Student: The target is Holliday-junction resolvase from Casjensviridae.

Target sequence: MTWLTDWRNVINGKPPRGDILPTDKHRVEKDVEQKWCAVAKRHGWKAYKFSSPGNSSVPDRMFIRNGFVFFIEFKRPGGKATDNQLEEHKELRRKGMIVWVIDYFDKEFAEWIFE

Starting binder: NPNGHTREERRERIRMGYQRFLYLHGQLLQQEKEAIAQARADNADASPEDLQAKIDEIIDAFVARRDALEDATHDFVKSQ

Structure prediction before any mutation:
Amino acid sequence: MTWLTDWRNVINGKPPRGDILPTDKHRVEKDVEQKWCAVAKRHGWKAYKFSSPGNSSVPDRMFIRNGFVFFIEFKRPGGKATDNQLEEHKELRRKGMIVWVIDYFDKEFAEWIFE
Amino acid sequence: NPNGHTREERRERIRMGYQRFLYLHGQLLQQEKEAIAQARADNADASPEDLQAKIDEIIDAFVARRDALEDATHDFVKSQ
């Protein structure tokens, strides 16, 4: 608990949104997804569309490289995961998976994630 | 922008935030593993069902902590 609180105190201590995101992010979910996937592929990740028959709430993309797997659910700017998506994300996290819900494209963050 | 975040300063701050996320996420996974091992040791005589219920409580607590860490990481990146 203390280390999570300390992390936020070290990193500005505020959850405000900076202007950096709106000027460089597309507001359409398709454009956000395409930009993230382009960075991933450039760094040698598989970026599979992820679907499960009978479960429409699975994350949009599964990213794989060198035995690592994680998921991203993409949203338009300001969009949120649905209640059904949140429940499915919780189950994937119970299995130890990272599931990001991302409504923005940040080039530096994407580069560091997929480096 | 001499006193604002240059592109290089922002790039480095985001690297630090992501590295912090990786570190804390790994610590949470290790702490979860240790907590489960302790629960097995403390409940060696419990039924399999009772032991699994205790393990599920531990997993759920650490899932919540990892969820909070992921949210904090997003908030940090968006604030840069």

All structures and binding changes here are computed predictions, not measurements.

The first trial puts proline in place of binder Arg13, which has no stable target contact, and arginine in place of Asp60, which salt-bridges target Arg94. Should these go into affinity maturation?

Tutor: No; predicted binding falls sharply, and the starting design remains the running best. No reliable complex emerges. Proline may disrupt the first helix, and arginine may repel target Arg94.

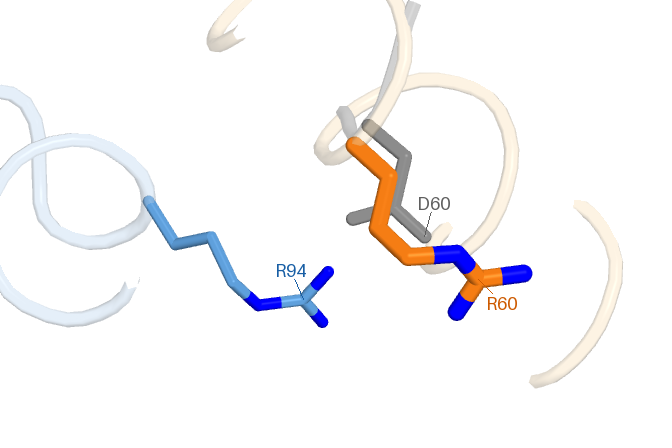
Arginine in place of Asp60 near target Arg94, with the old side chain gray, the new orange and target residues blue. Only one of the repeated predictions is pictured each time, with dashes for its possible hydrogen bonds; some don't hold up in repeat predictions, and the text doesn't count them.

Student: Binder Arg11 packs against target Glu108 and Trp112, with a salt bridge to the first and a backbone hydrogen bond to the second. Is it true that leucine in its place leaves binding unaffected?

Tutor: No, modelled binding drops steeply. The binder finds no convincing placement, probably because leucine lacks the reach and charge to pair with the glutamate.

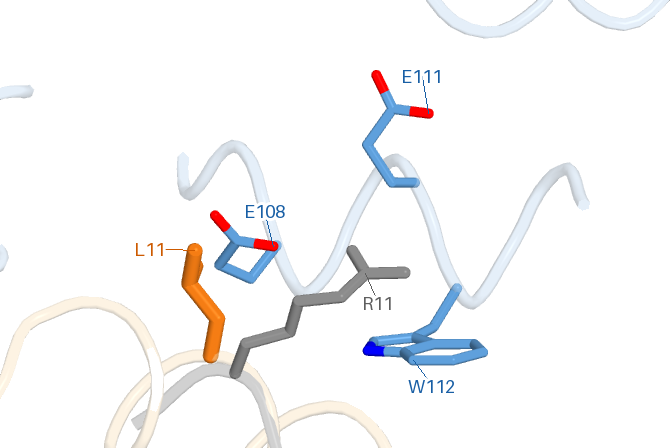
Leucine in place of Arg11, near target Glu108 and Trp112.

Student: Which direction does affinity move with tyrosine in place of Asp71, which has no lasting target contact?

Tutor: Upward, in the prediction, making this the running best. Tyrosine has no steady partner either, though the binder shifts and its Leu24 leaves target Trp7. The contacts don't explain the gain.

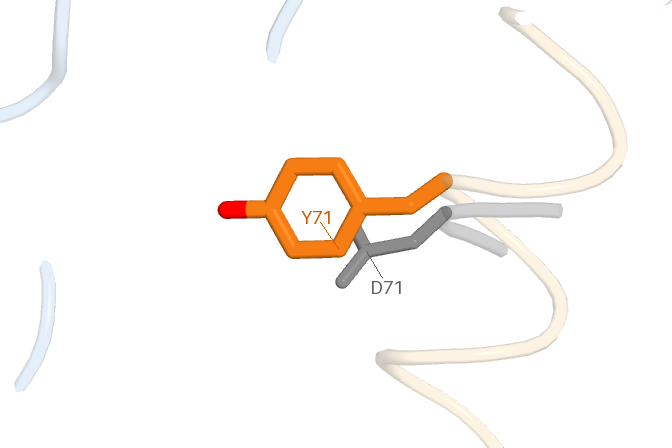
Tyrosine in place of Asp71, with no target residue close enough to draw.

Student: Suppose we have glutamate in place of Arg11 and asparagine in place of Asp60, which salt-bridge target Glu108 and Arg94 respectively. Is the binder poorer?

Tutor: Yes, it is predicted to be much poorer, with no dependable bound arrangement. Glutamate likely repels target Glu108, while neutral asparagine cannot keep the other salt bridge.

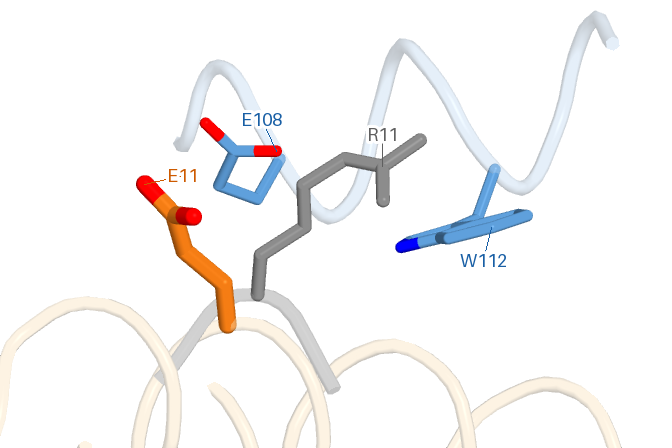
Glutamate in place of Arg11, near target Glu108 and Trp112.

Student: Binder Glu70 salt-bridges target Arg93 and rests against target Trp100. How would tryptophan in its place change the interaction?

Tutor: It greatly weakens the computed interaction and leaves the binder's placement uncertain. The large ring may simply not fit there.

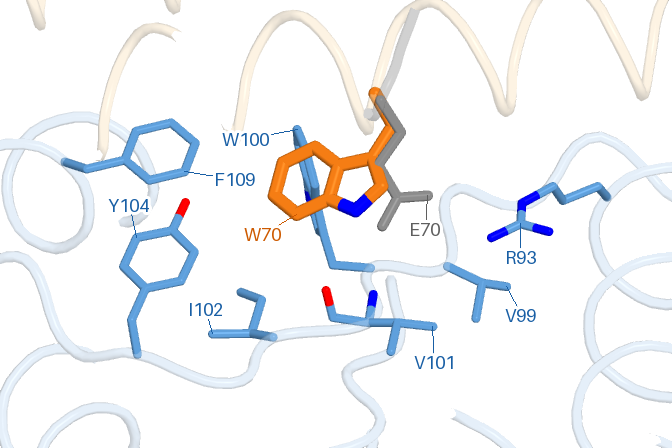
Tryptophan in place of Glu70, near target Arg93 and Trp100.

Student: Binder Tyr18 nestles against target Phe109, Trp112 and Ile113, and binder Arg66 hydrogen-bonds to the backbone of target Arg93. Should glycine in place of Tyr18 and asparagine in place of Arg66 go forward?

Tutor: No; they are predicted to undermine binding badly, and no clear complex forms. Glycine presumably uncovers the hydrophobic patch and loosens the helix, while asparagine may fall short of the target backbone.

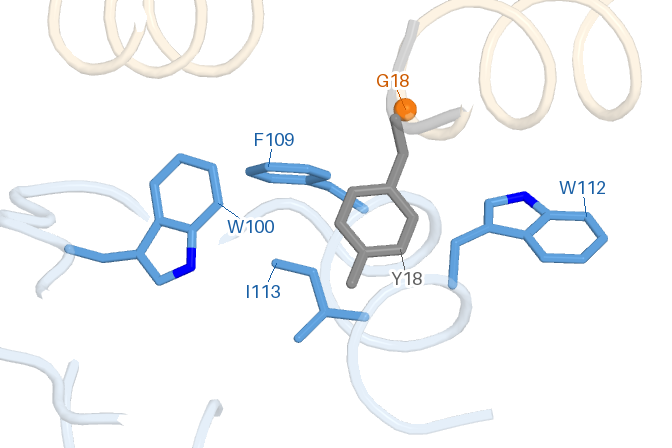
Glycine in place of Tyr18, near target Phe109, Trp112 and Ile113.

Student: Binder Arg10 and Asp56 salt-bridge target Asp106 and Arg94 respectively. Is binding unaffected by lysine in place of Arg10 and histidine in place of Asp56?

Tutor: No, expected binding drops greatly. Lysine keeps its salt bridge, but histidine makes no steady contact, and the binder shifts, taking its Thr73 off target Phe109. The lost charge at 56 seems the likelier cause, though this trial doesn't isolate it.

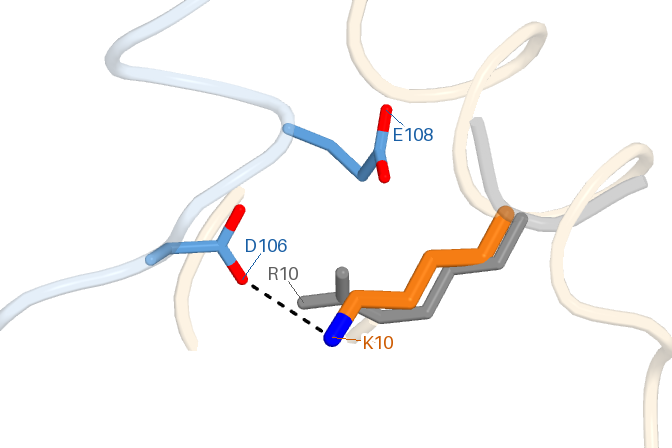
Lysine in place of Arg10, near target Asp106 and Glu108.

Student: Binder Tyr18 covers target Phe109, Trp112 and Ile113, and binder Val63 leans on target Arg93 and Arg94. Where does affinity move with phenylalanine in place of Tyr18 and arginine in place of Val63?

Tutor: Far downward, by prediction, with no trustworthy docking. Phenylalanine keeps the ring, so I suspect the added positive charge beside two target arginines, but the missing hydroxyl could matter too.

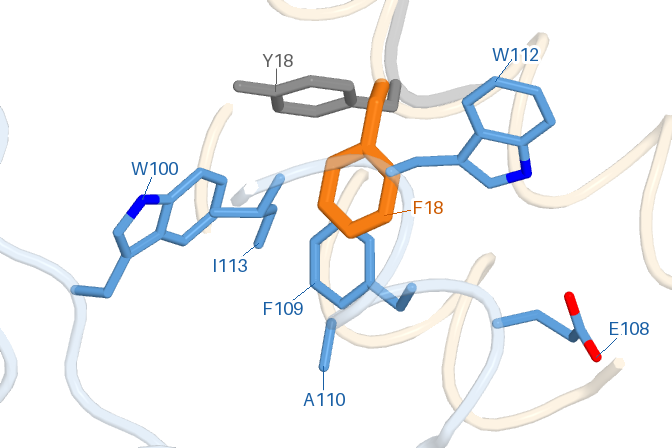
Phenylalanine in place of Tyr18, near target Phe109, Trp112 and Ile113.

Student: Binder Phe21 and Glu70 both touch target Trp100, and the glutamate pairs with target Arg93. With glutamate in place of Phe21 and glycine in place of Glu70, is the binder poorer?

Tutor: Yes, far poorer as modelled, and its position is unresolved. A charge against that hydrophobic ring could be costly, as could a flexible glycine within the second helix.

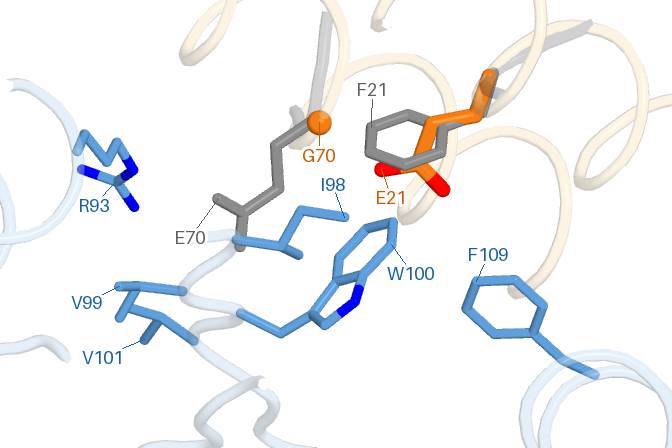
Glutamate in place of Phe21 and glycine in place of Glu70, near target Arg93 and Trp100.

Student: How would glutamine in place of Asp56, a salt-bridge partner of target Arg94, change the interaction?

Tutor: It severely weakens predicted binding, leaving no credible complex. Both glutamine and histidine give up the negative charge, suggesting that target Arg94 needs an acidic partner here.

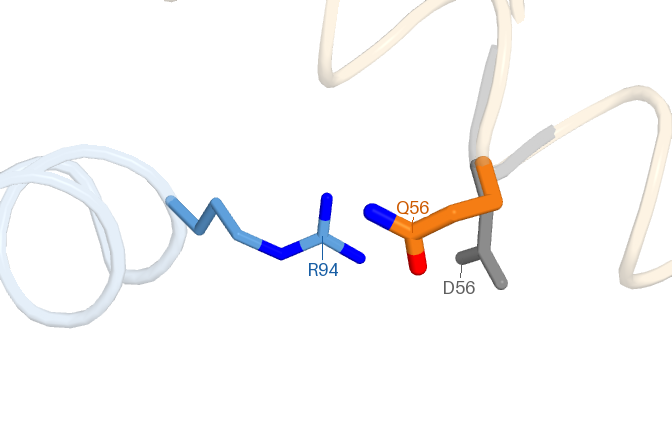
Glutamine in place of Asp56, near target Arg94.

Student: Binder Arg65 has no stable target contact. Binder His74 touches target Trp100, Ile102 and Tyr104, hydrogen-bonding to that tyrosine and the backbone of target Val101. Should leucine in place of Arg65 and asparagine in place of His74 go forward?

Tutor: Yes; they boost computed binding greatly and join Tyr71 in the running best. Asparagine keeps both hydrogen bonds but loses target Ile102, and leucine has no steady target partner. The binder shifts, bringing its Val63 against target Lys90. It may sit better, but neither mutation can be credited alone.

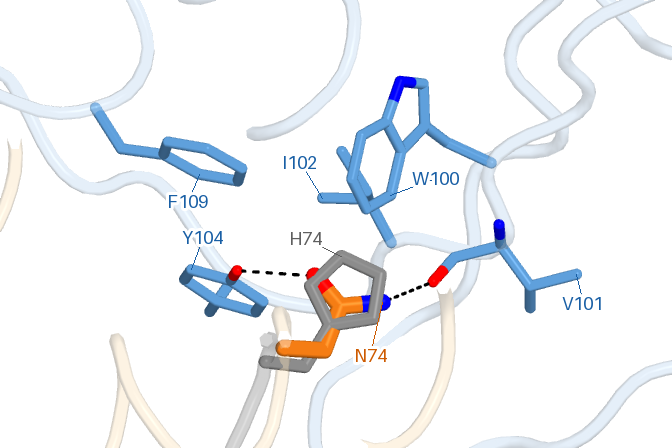
Asparagine in place of His74, near target Trp100, Val101 and Tyr104.

Student: Binder Asn74 now contacts target Trp100, Val101 and Tyr104. Is it true that tyrosine in its place leaves binding unaffected?

Tutor: Yes, predicted binding is essentially unchanged, so the running best keeps asparagine. Tyrosine lies against target Ile102, Tyr104 and Phe109 and hydrogen-bonds to target Asp103. Binder Glu70 regains its salt bridge to target Arg93, while binder Thr73 and Val77 each lose an aromatic contact. Gains and losses seem to cancel.

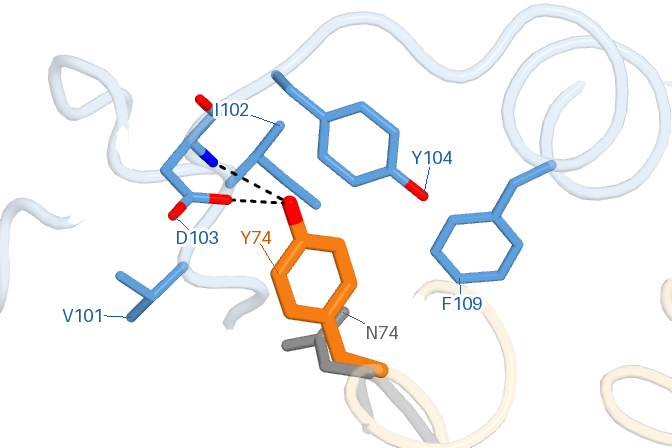
Tyrosine in place of Asn74, near target Ile102, Asp103, Tyr104 and Phe109.

Student: Binder Ile14 sits against target Glu108, Phe109 and Trp112. Which way does affinity move with asparagine in its place?

Tutor: Steeply downward in the model, with no well-defined complex. A polar amide probably suits those aromatic rings poorly.

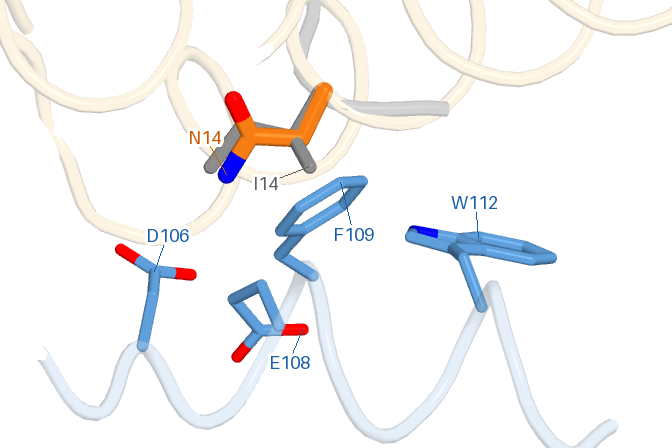
Asparagine in place of Ile14, near target Glu108, Phe109 and Trp112.

Student: Binder Glu70 currently touches target Trp100 and hydrogen-bonds to the target's Val101 backbone; binder Val77 touches target Tyr104, Asp106 and Phe109. Suppose we have proline in place of Glu70 and phenylalanine in place of Val77. Is the binder poorer?

Tutor: Yes, its expected binding is far weaker. It docks differently, with proline making no steady contact and phenylalanine meeting target Trp36, Tyr104, Phe109 and Ile113. Proline may distort the helix, or the bigger ring may force the rearrangement.

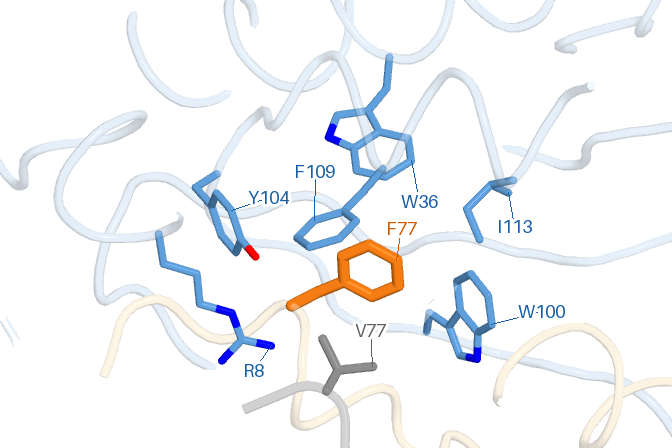
Phenylalanine in place of Val77, near target Trp36, Tyr104, Phe109 and Ile113.

Student: Binder Asp67 salt-bridges target Arg93, and binder Asn74 still meets target Trp100, Val101 and Tyr104. How would threonine in place of Asp67 and tryptophan in place of Asn74 change the interaction?

Tutor: They strengthen it in the prediction, and both enter the running best. Threonine touches and hydrogen-bonds to target Arg93, which pairs with binder Glu70 as the binder shifts. Tryptophan spans target Trp36, Ile102, Tyr104, Asp106 and Phe109 and hydrogen-bonds to target Asp103. That coverage may help, but tyrosine's similar contacts bring no gain, so threonine may contribute.

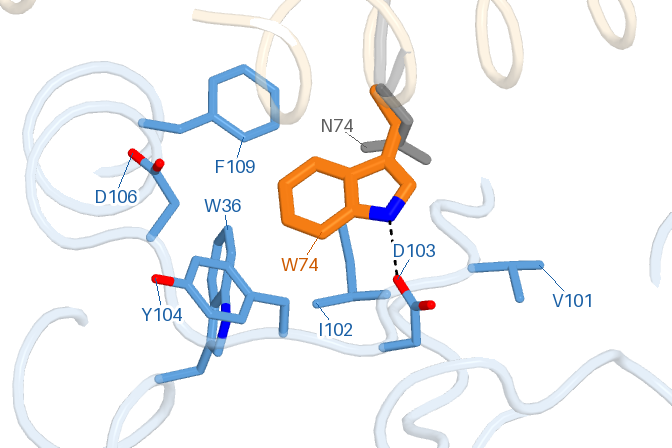
Tryptophan in place of Asn74, near target Trp36, Ile102, Tyr104 and Phe109.

Student: Binder Glu70 now contacts target Arg93, Ile98, Val99 and Trp100, while binder Trp74 covers that broad patch. Should isoleucine in place of Glu70 and asparagine in place of Trp74 go into affinity maturation?

Tutor: They are optional; modelled binding is about the same, and the running best stands. Isoleucine touches only target Trp100, asparagine recovers its earlier hydrogen bonds, and binder Thr73, Val77 and Lys78 gain packing against target Phe109 or Tyr104. This apparently compensates, so neither the glutamate nor the tryptophan looks indispensable.

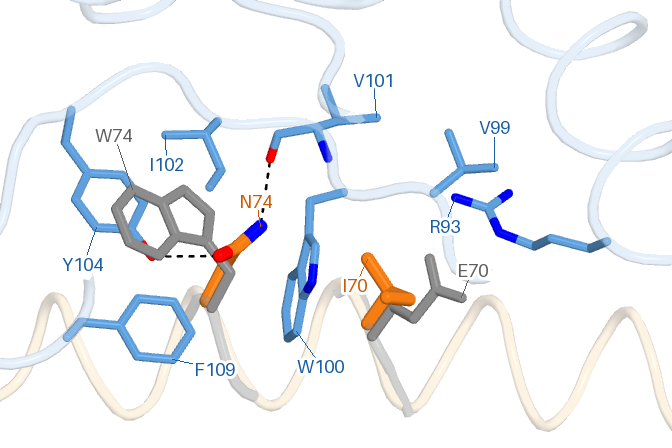
Isoleucine in place of Glu70 and asparagine in place of Trp74, near target Arg93, Trp100 and Tyr104.

Student: Which design is best overall?

Tutor: The one carrying Leu65, Thr67, Tyr71 and Trp74. It is predicted to bind far better than the start, through a confidently modelled interface where its Tyr71 now touches target Val101.

Final binder: NPNGHTREERRERIRMGYQRFLYLHGQLLQQEKEAIAQARADNADASPEDLQAKIDEIIDAFVALRTALEYATWDFVKSQ

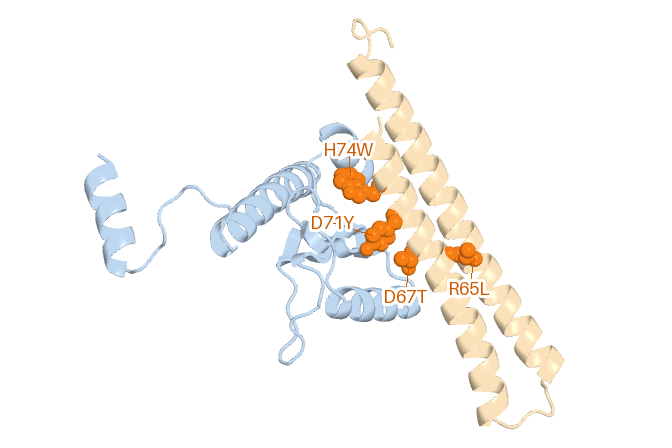
The final complex, with the target pale blue, the binder pale orange and side chains differing from the start as orange spheres.

Student: What does this target want from a binder?

Tutor: On the binder's first helix, the predictions favor Arg11 opposite target Glu108, and hydrophobic Ile14 against target Phe109 and Trp112. On the second, they favor acidic Asp56 opposite target Arg94. Single mutations support all three. Paired mutations suggest, less firmly, keeping the binder's aromatic Tyr18 and Phe21, acidic Asp60 and compact Val63.

Binder position 74 is more permissive, accepting asparagine, tyrosine or tryptophan, each combining packing with hydrogen bonding. Tyrosine is favored at 71, while Leu65 and Thr67 are supported only within pairs. The predictions argue against removing or reversing the charges facing target Glu108 and Arg94, putting polar groups at binder positions 14 or 21, crowding position 70 with tryptophan, and probably adding proline or glycine within either helix.